Substitutions in a minibinder against an Actinomadura DUF3027 domain-containing protein

The target is a DUF3027 domain-containing protein from Actinomadura: MSFAAPRHARTTADEPMPTGERRSFLNELDAAVRRHGGMSCGVVPREGSPVLLVINAEVPRRSVEVSADFVDRCWWFTWAESGATIGTVDDVDGVADVVGRAVGVQRWVRP

The starting minibinder is: SKTEEAIERLKDTLYVLVLEFKFVLDELEDNLGDKKKVEKLRKRLRSIKSIAFETIDEFAEEYGFSEEQKKEFESEAENVFRELEKEEEEILAQ

In silico complex, binder last:
């Protein structure tokens, strides 16, 4: 994958651009939430940082927002409102399950 | 293609933002007697609209949408939010 620098942008490390990795992890969680079912979601900007907005498809008033933060040399998904950690980005499906429980999705029809 | 997938993701994301707007409208209607809460909810409505257009910009830049594709999303979003803002006005006129 080539990375095309903007015409006048800095491609060096003197001005960090953390949103690329954060967005990539949130995109993976987006896909996992969609596979989980019962939820609708999308990655949206909030004050210059991406978050995953998740709503219960049957009770849309139930919603949460998930961020991705780098803590102790590891990437974590976090609740955007509180900053509390949900799980590491390596456990995308586990985090999707926690998010589903938080918005009230019933895992009634498990295989 | 990557661009076709990004278009579908943008559509889904805009749908979620429109749904959020509608639920804030419901909260607005339920709290018309609380002037301070009305002000806060109206500010939130403006933020949701702003985020929708910012999201279109971000997707267009990251995934290389043509100007025609970008304008198409902007035009549709503008139409949708215009209708939602009419609902906001009707609620406030009660």
């Amino acid at each position: 994958m080539s990375f095309a620098a903007p015409r006048h942008a800095r491609t060096t490390a003197d001005e960090p651009m953390p949103t690329g990795e954060r967005r990539s992890f949130l995109n993976e969680l987006d896909a996992a939430v969609r596979r989980h079912g019962g939820m609708s979601c999308g990655v949206v900007p909030r004050e210059g940082s991406p978050v995953l907005l998740v709503i219960n498809a049957e009770v849309p008033r139930r919603s949460v927002e998930v961020s991705a933060d780098f803590v102790d040399r590891c990437w974590w998904f976090t609740w955007a409102e509180s900053g509390a950690t949900i799980g590491t980005v390596d456990d995308v499906d586990g985090v999707a399950d926690v998010v589903g429980r938080a918005v009230g999705v019933q895992r009634w029809v498990r295989p | 293609s990557k661009t076709e997938e990004a278009i579908e993701r943008l559509k889904d994301t805009l749908y979620v933002l429109v749904l959020e707007f509608k639920f804030v409208l419901d909260e607005l209607e339920d709290n018309l007697g609380d002037k301070k809460k009305v002000e806060k909810l109206r500010k939130r409505l403006r933020s949701i609209k702003s985020i929708a257009f910012e999201t279109i910009d971000e997707f267009a830049e990251e995934y290389g949408f043509s100007e025609e594709q970008k304008k198409e999303f902007e035009s549709e979003a503008e139409n949708v939010f215009r209708e939602l803002e009419k609902e906001e006005e009707e609620i406030l006129a009660q």

All structures and binding effects described here are computed, and none is measured.

What happens when the binder's threonine 13 goes to serine and its glutamate 58 to aspartate? Predicted affinity increases, and this design becomes the template, the basis for further substitutions. In the first helix, Ser13 rests against target Gly42 as threonine does, and adds a hydrogen bond to the backbone of target Val43. In the second helix, the shorter Asp58 gives up a salt bridge to target Arg23 and most of its contact with target Pro45. The new hydrogen bond may outweigh those losses, but this round cannot separate the two substitutions.

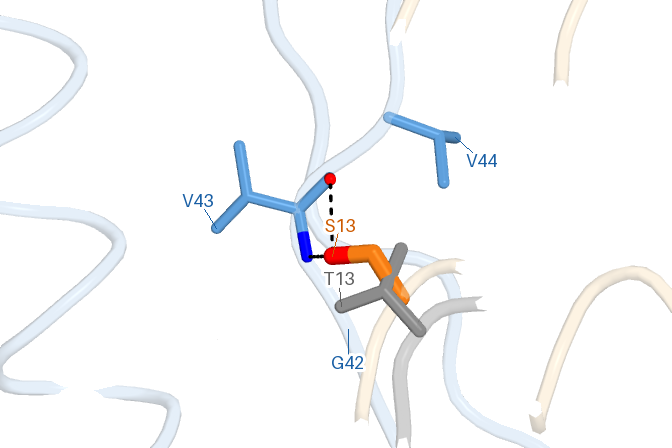
Threonine 13 to serine beside target Gly42, Val43 and Val44, with the old side chain gray, the new one orange and target residues blue. Only one of the repeated predictions is pictured each time, with dashes for its possible hydrogen bonds; some don't hold up in repeat predictions, and the text doesn't count them.

How does aspartate 12 to glycine, in the binder's first helix, affect the design? It brings a predicted gain and joins the template. Asp12 forms a salt bridge with target Arg34 but also lies near the like charge of target Asp30. Glycine only brushes target Arg34, Cys41 and Gly42. Relief from repulsion or crowding may be worth more here than the salt bridge.

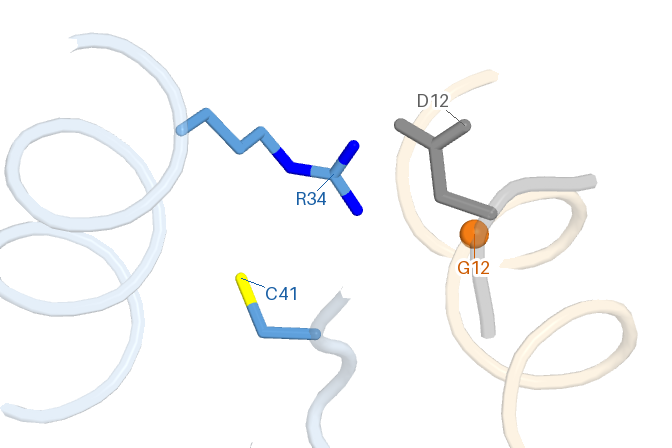
Aspartate 12 to glycine, with target Arg34 and Cys41.

Farther along that helix, what does aspartate 30 to glutamate do? Predicted affinity stays about level, so the template keeps aspartate. The extra methylene turns a glancing contact with target Arg61 into a salt bridge. Water competes for exposed charges, which may explain why the pairing adds so little.

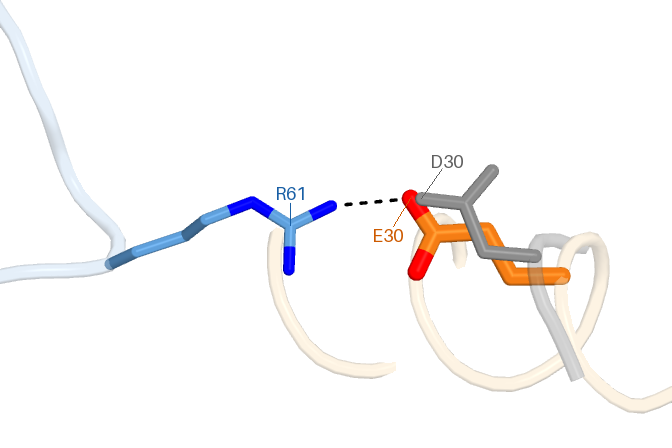
Aspartate 30 to glutamate, with target Arg61.

What follows from changing the binder's glycine 12 to alanine? The modelled interface deteriorates, and glycine stays. The binder sits differently, with position 12 moving from the edge of target Arg34, Cys41 and Gly42 to faint contact with Val44, Arg46 and Leu53. Alanine usually suits a helix better than glycine, yet both it and aspartate fare worse here, suggesting little room for a side chain.

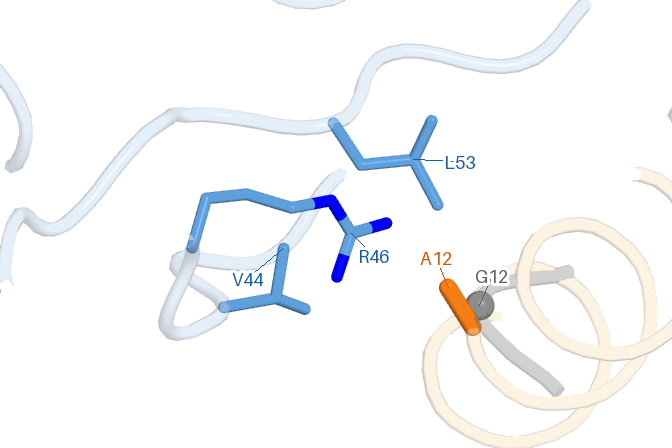
Glycine 12 to alanine near target Val44, Arg46 and Leu53, with the old binder laid onto the new pose.

In the binder's second helix, how do glutamate 54 to asparagine and tyrosine 63 to arginine fare together? The predicted loss is large, and neither is kept. In the template, Glu54 lies against target Pro45, while Tyr63 grazes target Arg23 and Asn27. Neither replacement holds a steady contact, and the binder shifts position. A positive charge near target Arg23 could be unfavorable, but either substitution might be responsible.

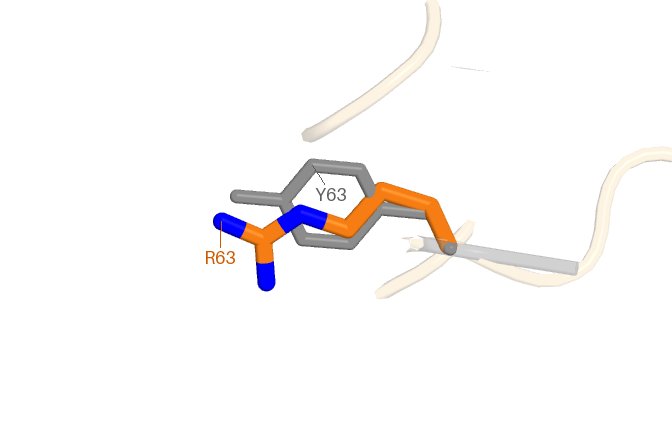
Tyrosine 63 to arginine, with the old binder laid onto the new pose and no target residue close enough to draw.

What is the effect of isoleucine 51 to threonine, also in the second helix? It is predicted to be advantageous and enters the template. Both side chains lie against target Pro45, so the contacts do not explain the gain. A smaller, more polar side chain may simply suit this spot.

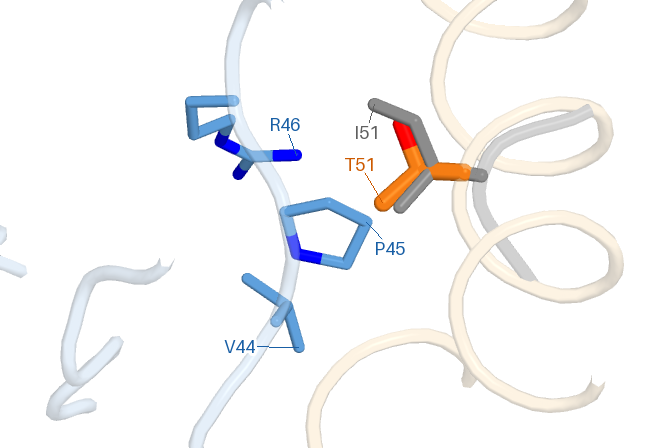
Isoleucine 51 to threonine, with target Val44, Pro45 and Arg46.

How does the first helix respond to tyrosine 15 to histidine? The substitution is predicted to be tolerated, without enough change to replace the template. Tyrosine rests on target Ser40, which the smaller histidine ring scarcely reaches. That contact therefore seems to contribute little.

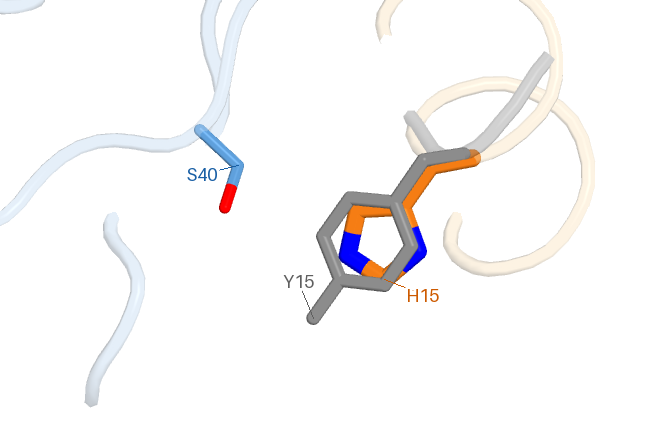
Tyrosine 15 to histidine, with target Ser40.

What comes of pairing valine 16 to alanine with glutamate 54 to proline in the binder? Predicted affinity decreases, and the template stands. Val16, in the first helix, fits against target Ser40, Cys41 and Leu53, whereas alanine retains only Leu53. Pro54 has little contact with target Pro45 and, lacking a backbone amide hydrogen, may disturb the second helix. Either substitution could account for the loss, which comes despite a new salt bridge between binder Arg9 and target Asp30.

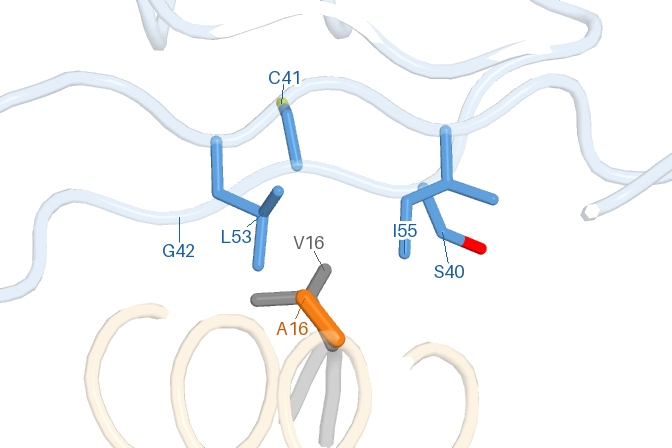
Valine 16 to alanine, with target Ser40, Cys41, Gly42, Leu53 and Ile55.

What about changing the binder's aspartate 30 to tryptophan? There is no clear predicted gain or loss, and aspartate remains. Neither residue contacts the target steadily in this comparison, so the large ring apparently finds nothing to settle on. Binder Tyr15 also loses its contact with target Ser40, again at no evident cost.

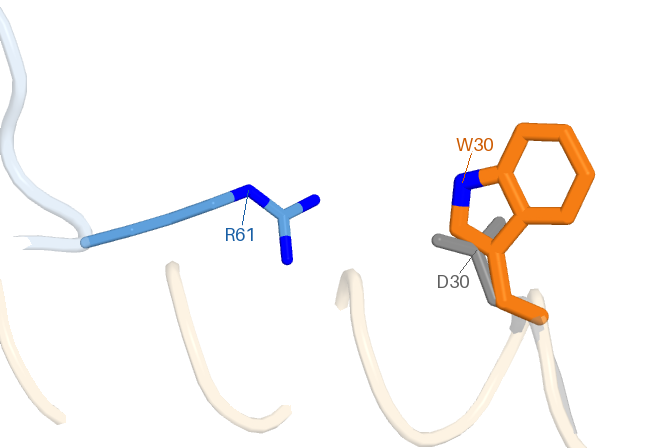
Aspartate 30 to tryptophan and target Arg61, with the old binder laid onto the new pose.

Where does phenylalanine 23 to alanine, in the first helix, leave the design? The modelled interface improves, and Ala23 is carried forward. Phenylalanine lies against target Pro60, while alanine meets both Pro60 and Arg61. Binder Val16 now reaches target Ile55, binder Glu20 rests on target Leu53, and a backbone hydrogen bond links binder Asp26 to target Arg61, although binder Glu62 loses its salt bridge to target Arg23. Removing the ring plausibly lets the helix settle closer over several turns.

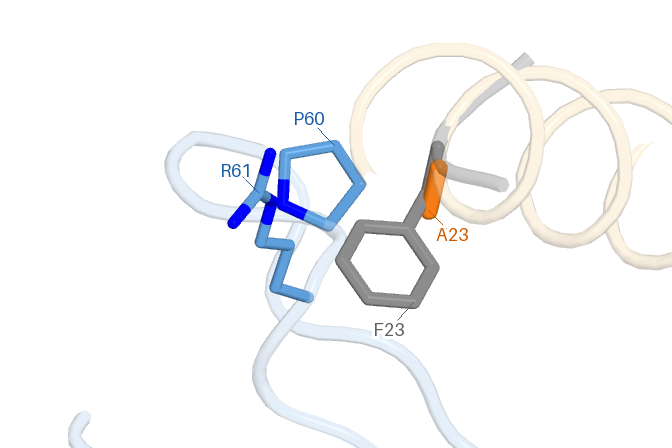
Phenylalanine 23 to alanine, with target Pro60 and Arg61.

What does shortening the binder's glutamate 54 to aspartate do? Predicted affinity is essentially unchanged, so the template keeps glutamate. Aspartate loosens the contact with target Pro45, while binder Glu62 regains its salt bridge to target Arg23. The effects may cancel, or both may be minor.

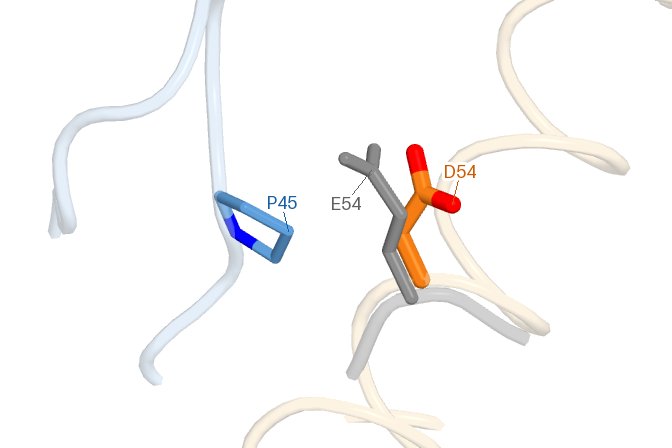
Glutamate 54 to aspartate, with target Pro45.

How does leucine 17 to tyrosine fare in the middle of the first helix? It is predicted to be severely damaging and is discarded. Leu17 makes a hydrophobic contact with target Val44, but with tyrosine the binder cannot be placed reliably, so there are no new contacts to interpret. A longer, rigid ring with a polar tip probably fits poorly in leucine's space.

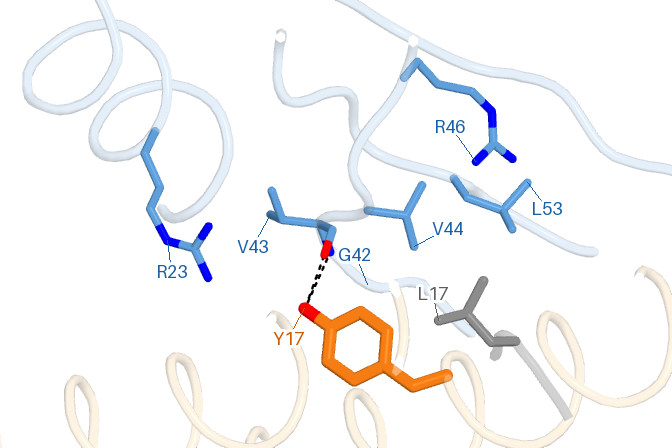
Leucine 17 to tyrosine, with target Arg23, Gly42, Val43, Val44, Arg46 and Leu53.

What results when a round combines serine 13 to histidine and threonine 51 to methionine in the binder? The modelled interface deteriorates sharply, and both are dropped. The binder adopts another pose. His13 leaves target Gly42 and Val43 for Leu53, Ile55 and Pro60, forming hydrogen bonds to the Pro60 backbone and to target Ser63. Met51 trades target Pro45 for Ala57, Glu58 and Pro60. These new contacts may reflect a binder pushed off its preferred seat, though neither substitution can be singled out.

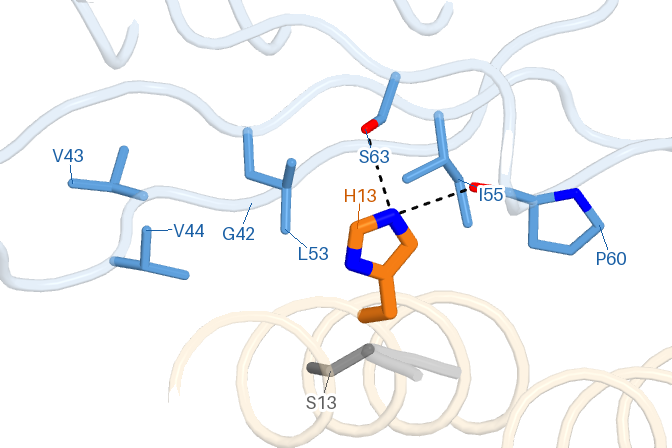
Serine 13 to histidine, with target Gly42, Val43, Val44, Leu53, Ile55, Pro60 and Ser63.

In the second helix, what is the outcome of glutamate 62 to valine? It is expected neither to help nor to hurt, and the template is unchanged. Here Glu62 only skims target Arg23, whereas valine lies against it. A negative charge at this position appears dispensable.

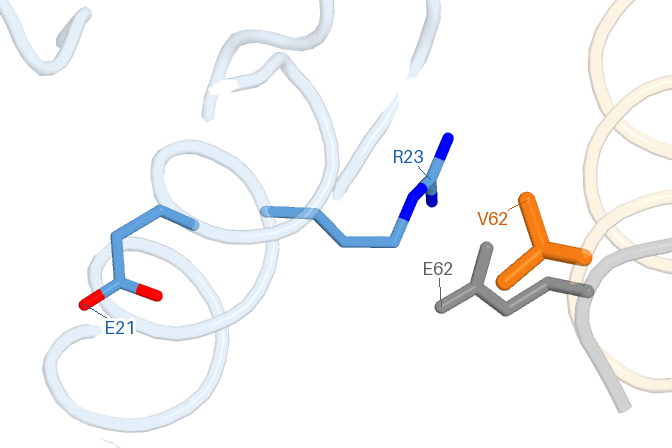
Glutamate 62 to valine, with target Glu21 and Arg23.

What happens when the binder's serine 13 goes to phenylalanine? Predicted affinity decreases steeply, so serine stays. Serine fits against target Gly42 and bonds to the Val43 backbone, while the phenylalanine variant yields no trustworthy arrangement of the complex. The ring cannot make that hydrogen bond and is probably too bulky so close to the target's strand.

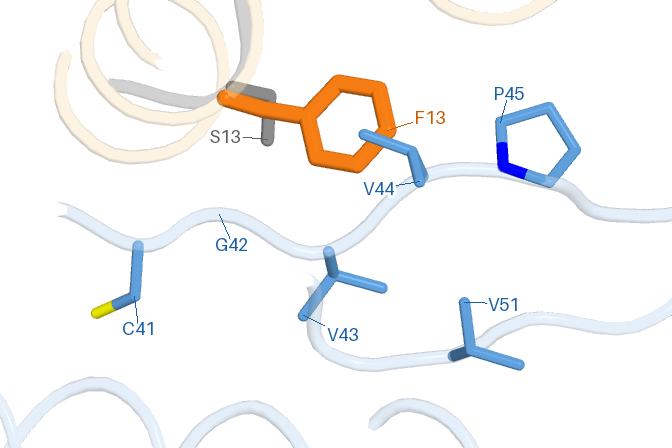
Serine 13 to phenylalanine near target Cys41 through Pro45 and Val51, with the variant laid onto the earlier design's pose.

How does serine 13 to methionine compare with the template? It is expected to hurt greatly and is not adopted. Methionine lies against target Val43 and Val44, without serine's Gly42 contact or hydrogen bond. Binder Thr51 gains a hydrogen bond to the backbone of target Pro45, but binder Arg9 loses its packing against target Asn27. Even a flexible side chain fares poorly, supporting the inference that this position needs something small and polar.

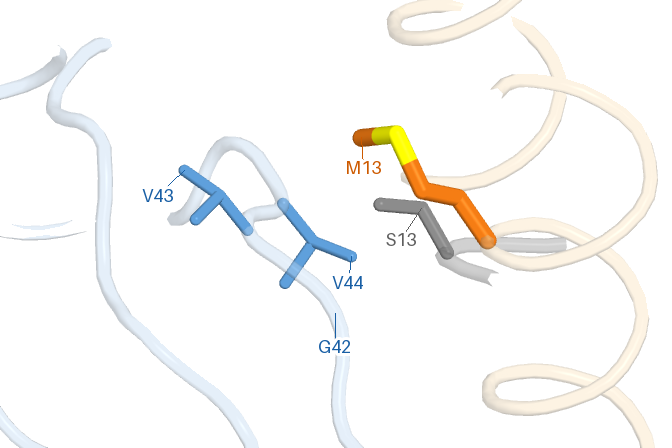
Serine 13 to methionine, with target Gly42, Val43 and Val44.

The best design overall is the template from round ten, carrying Gly12, Ser13, Ala23, Thr51 and Asp58. It shows a large predicted gain over the start, and its interface is modelled with confidence.

Its sequence is: SKTEEAIERLKGSLYVLVLEFKAVLDELEDNLGDKKKVEKLRKRLRSIKSTAFETIDDFAEEYGFSEEQKKEFESEAENVFRELEKEEEEILAQ

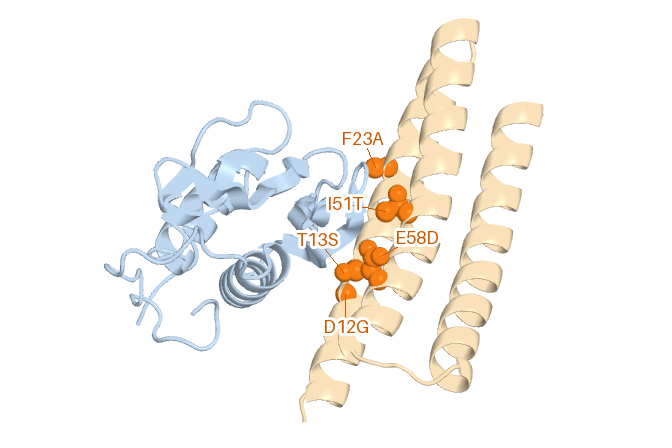
The whole final complex, with the target pale blue, the binder pale orange and side chains that differ from the start as orange spheres.

Against this target, the predictions favor a first helix lying close along the strand from target Ser40 to Val44. On the binder, that means glycine at 12, a small hydrogen-bonding serine at 13 facing the target's backbone, and alanine at 23 beside the target's Pro60 and Arg61 loop. Between them, medium-sized aliphatic side chains supply the packing, with Val16 against target Ser40, Cys41, Leu53 and Ile55, and Leu17 against target Val44. Binder Arg9 meets target Asn27 and binder Glu20 pairs with target Arg46, though neither is tested by substitution.

On the second helix, binder Thr51 and Glu54 cover target Pro45, and the predictions prefer threonine to isoleucine at 51 while accepting either acidic residue at 54. The substitutions tried at binder positions 15, 30 and 62 make little predicted difference, even when they add a salt bridge. The predictions argue most strongly against bulk at 13 and tyrosine at 17, and also against restoring a side chain at 12 or the ring at 23. Alanine at 16, methionine at 51, asparagine or proline at 54 and arginine at 63 deserve caution, although each appears only as half of an unfavorable pair.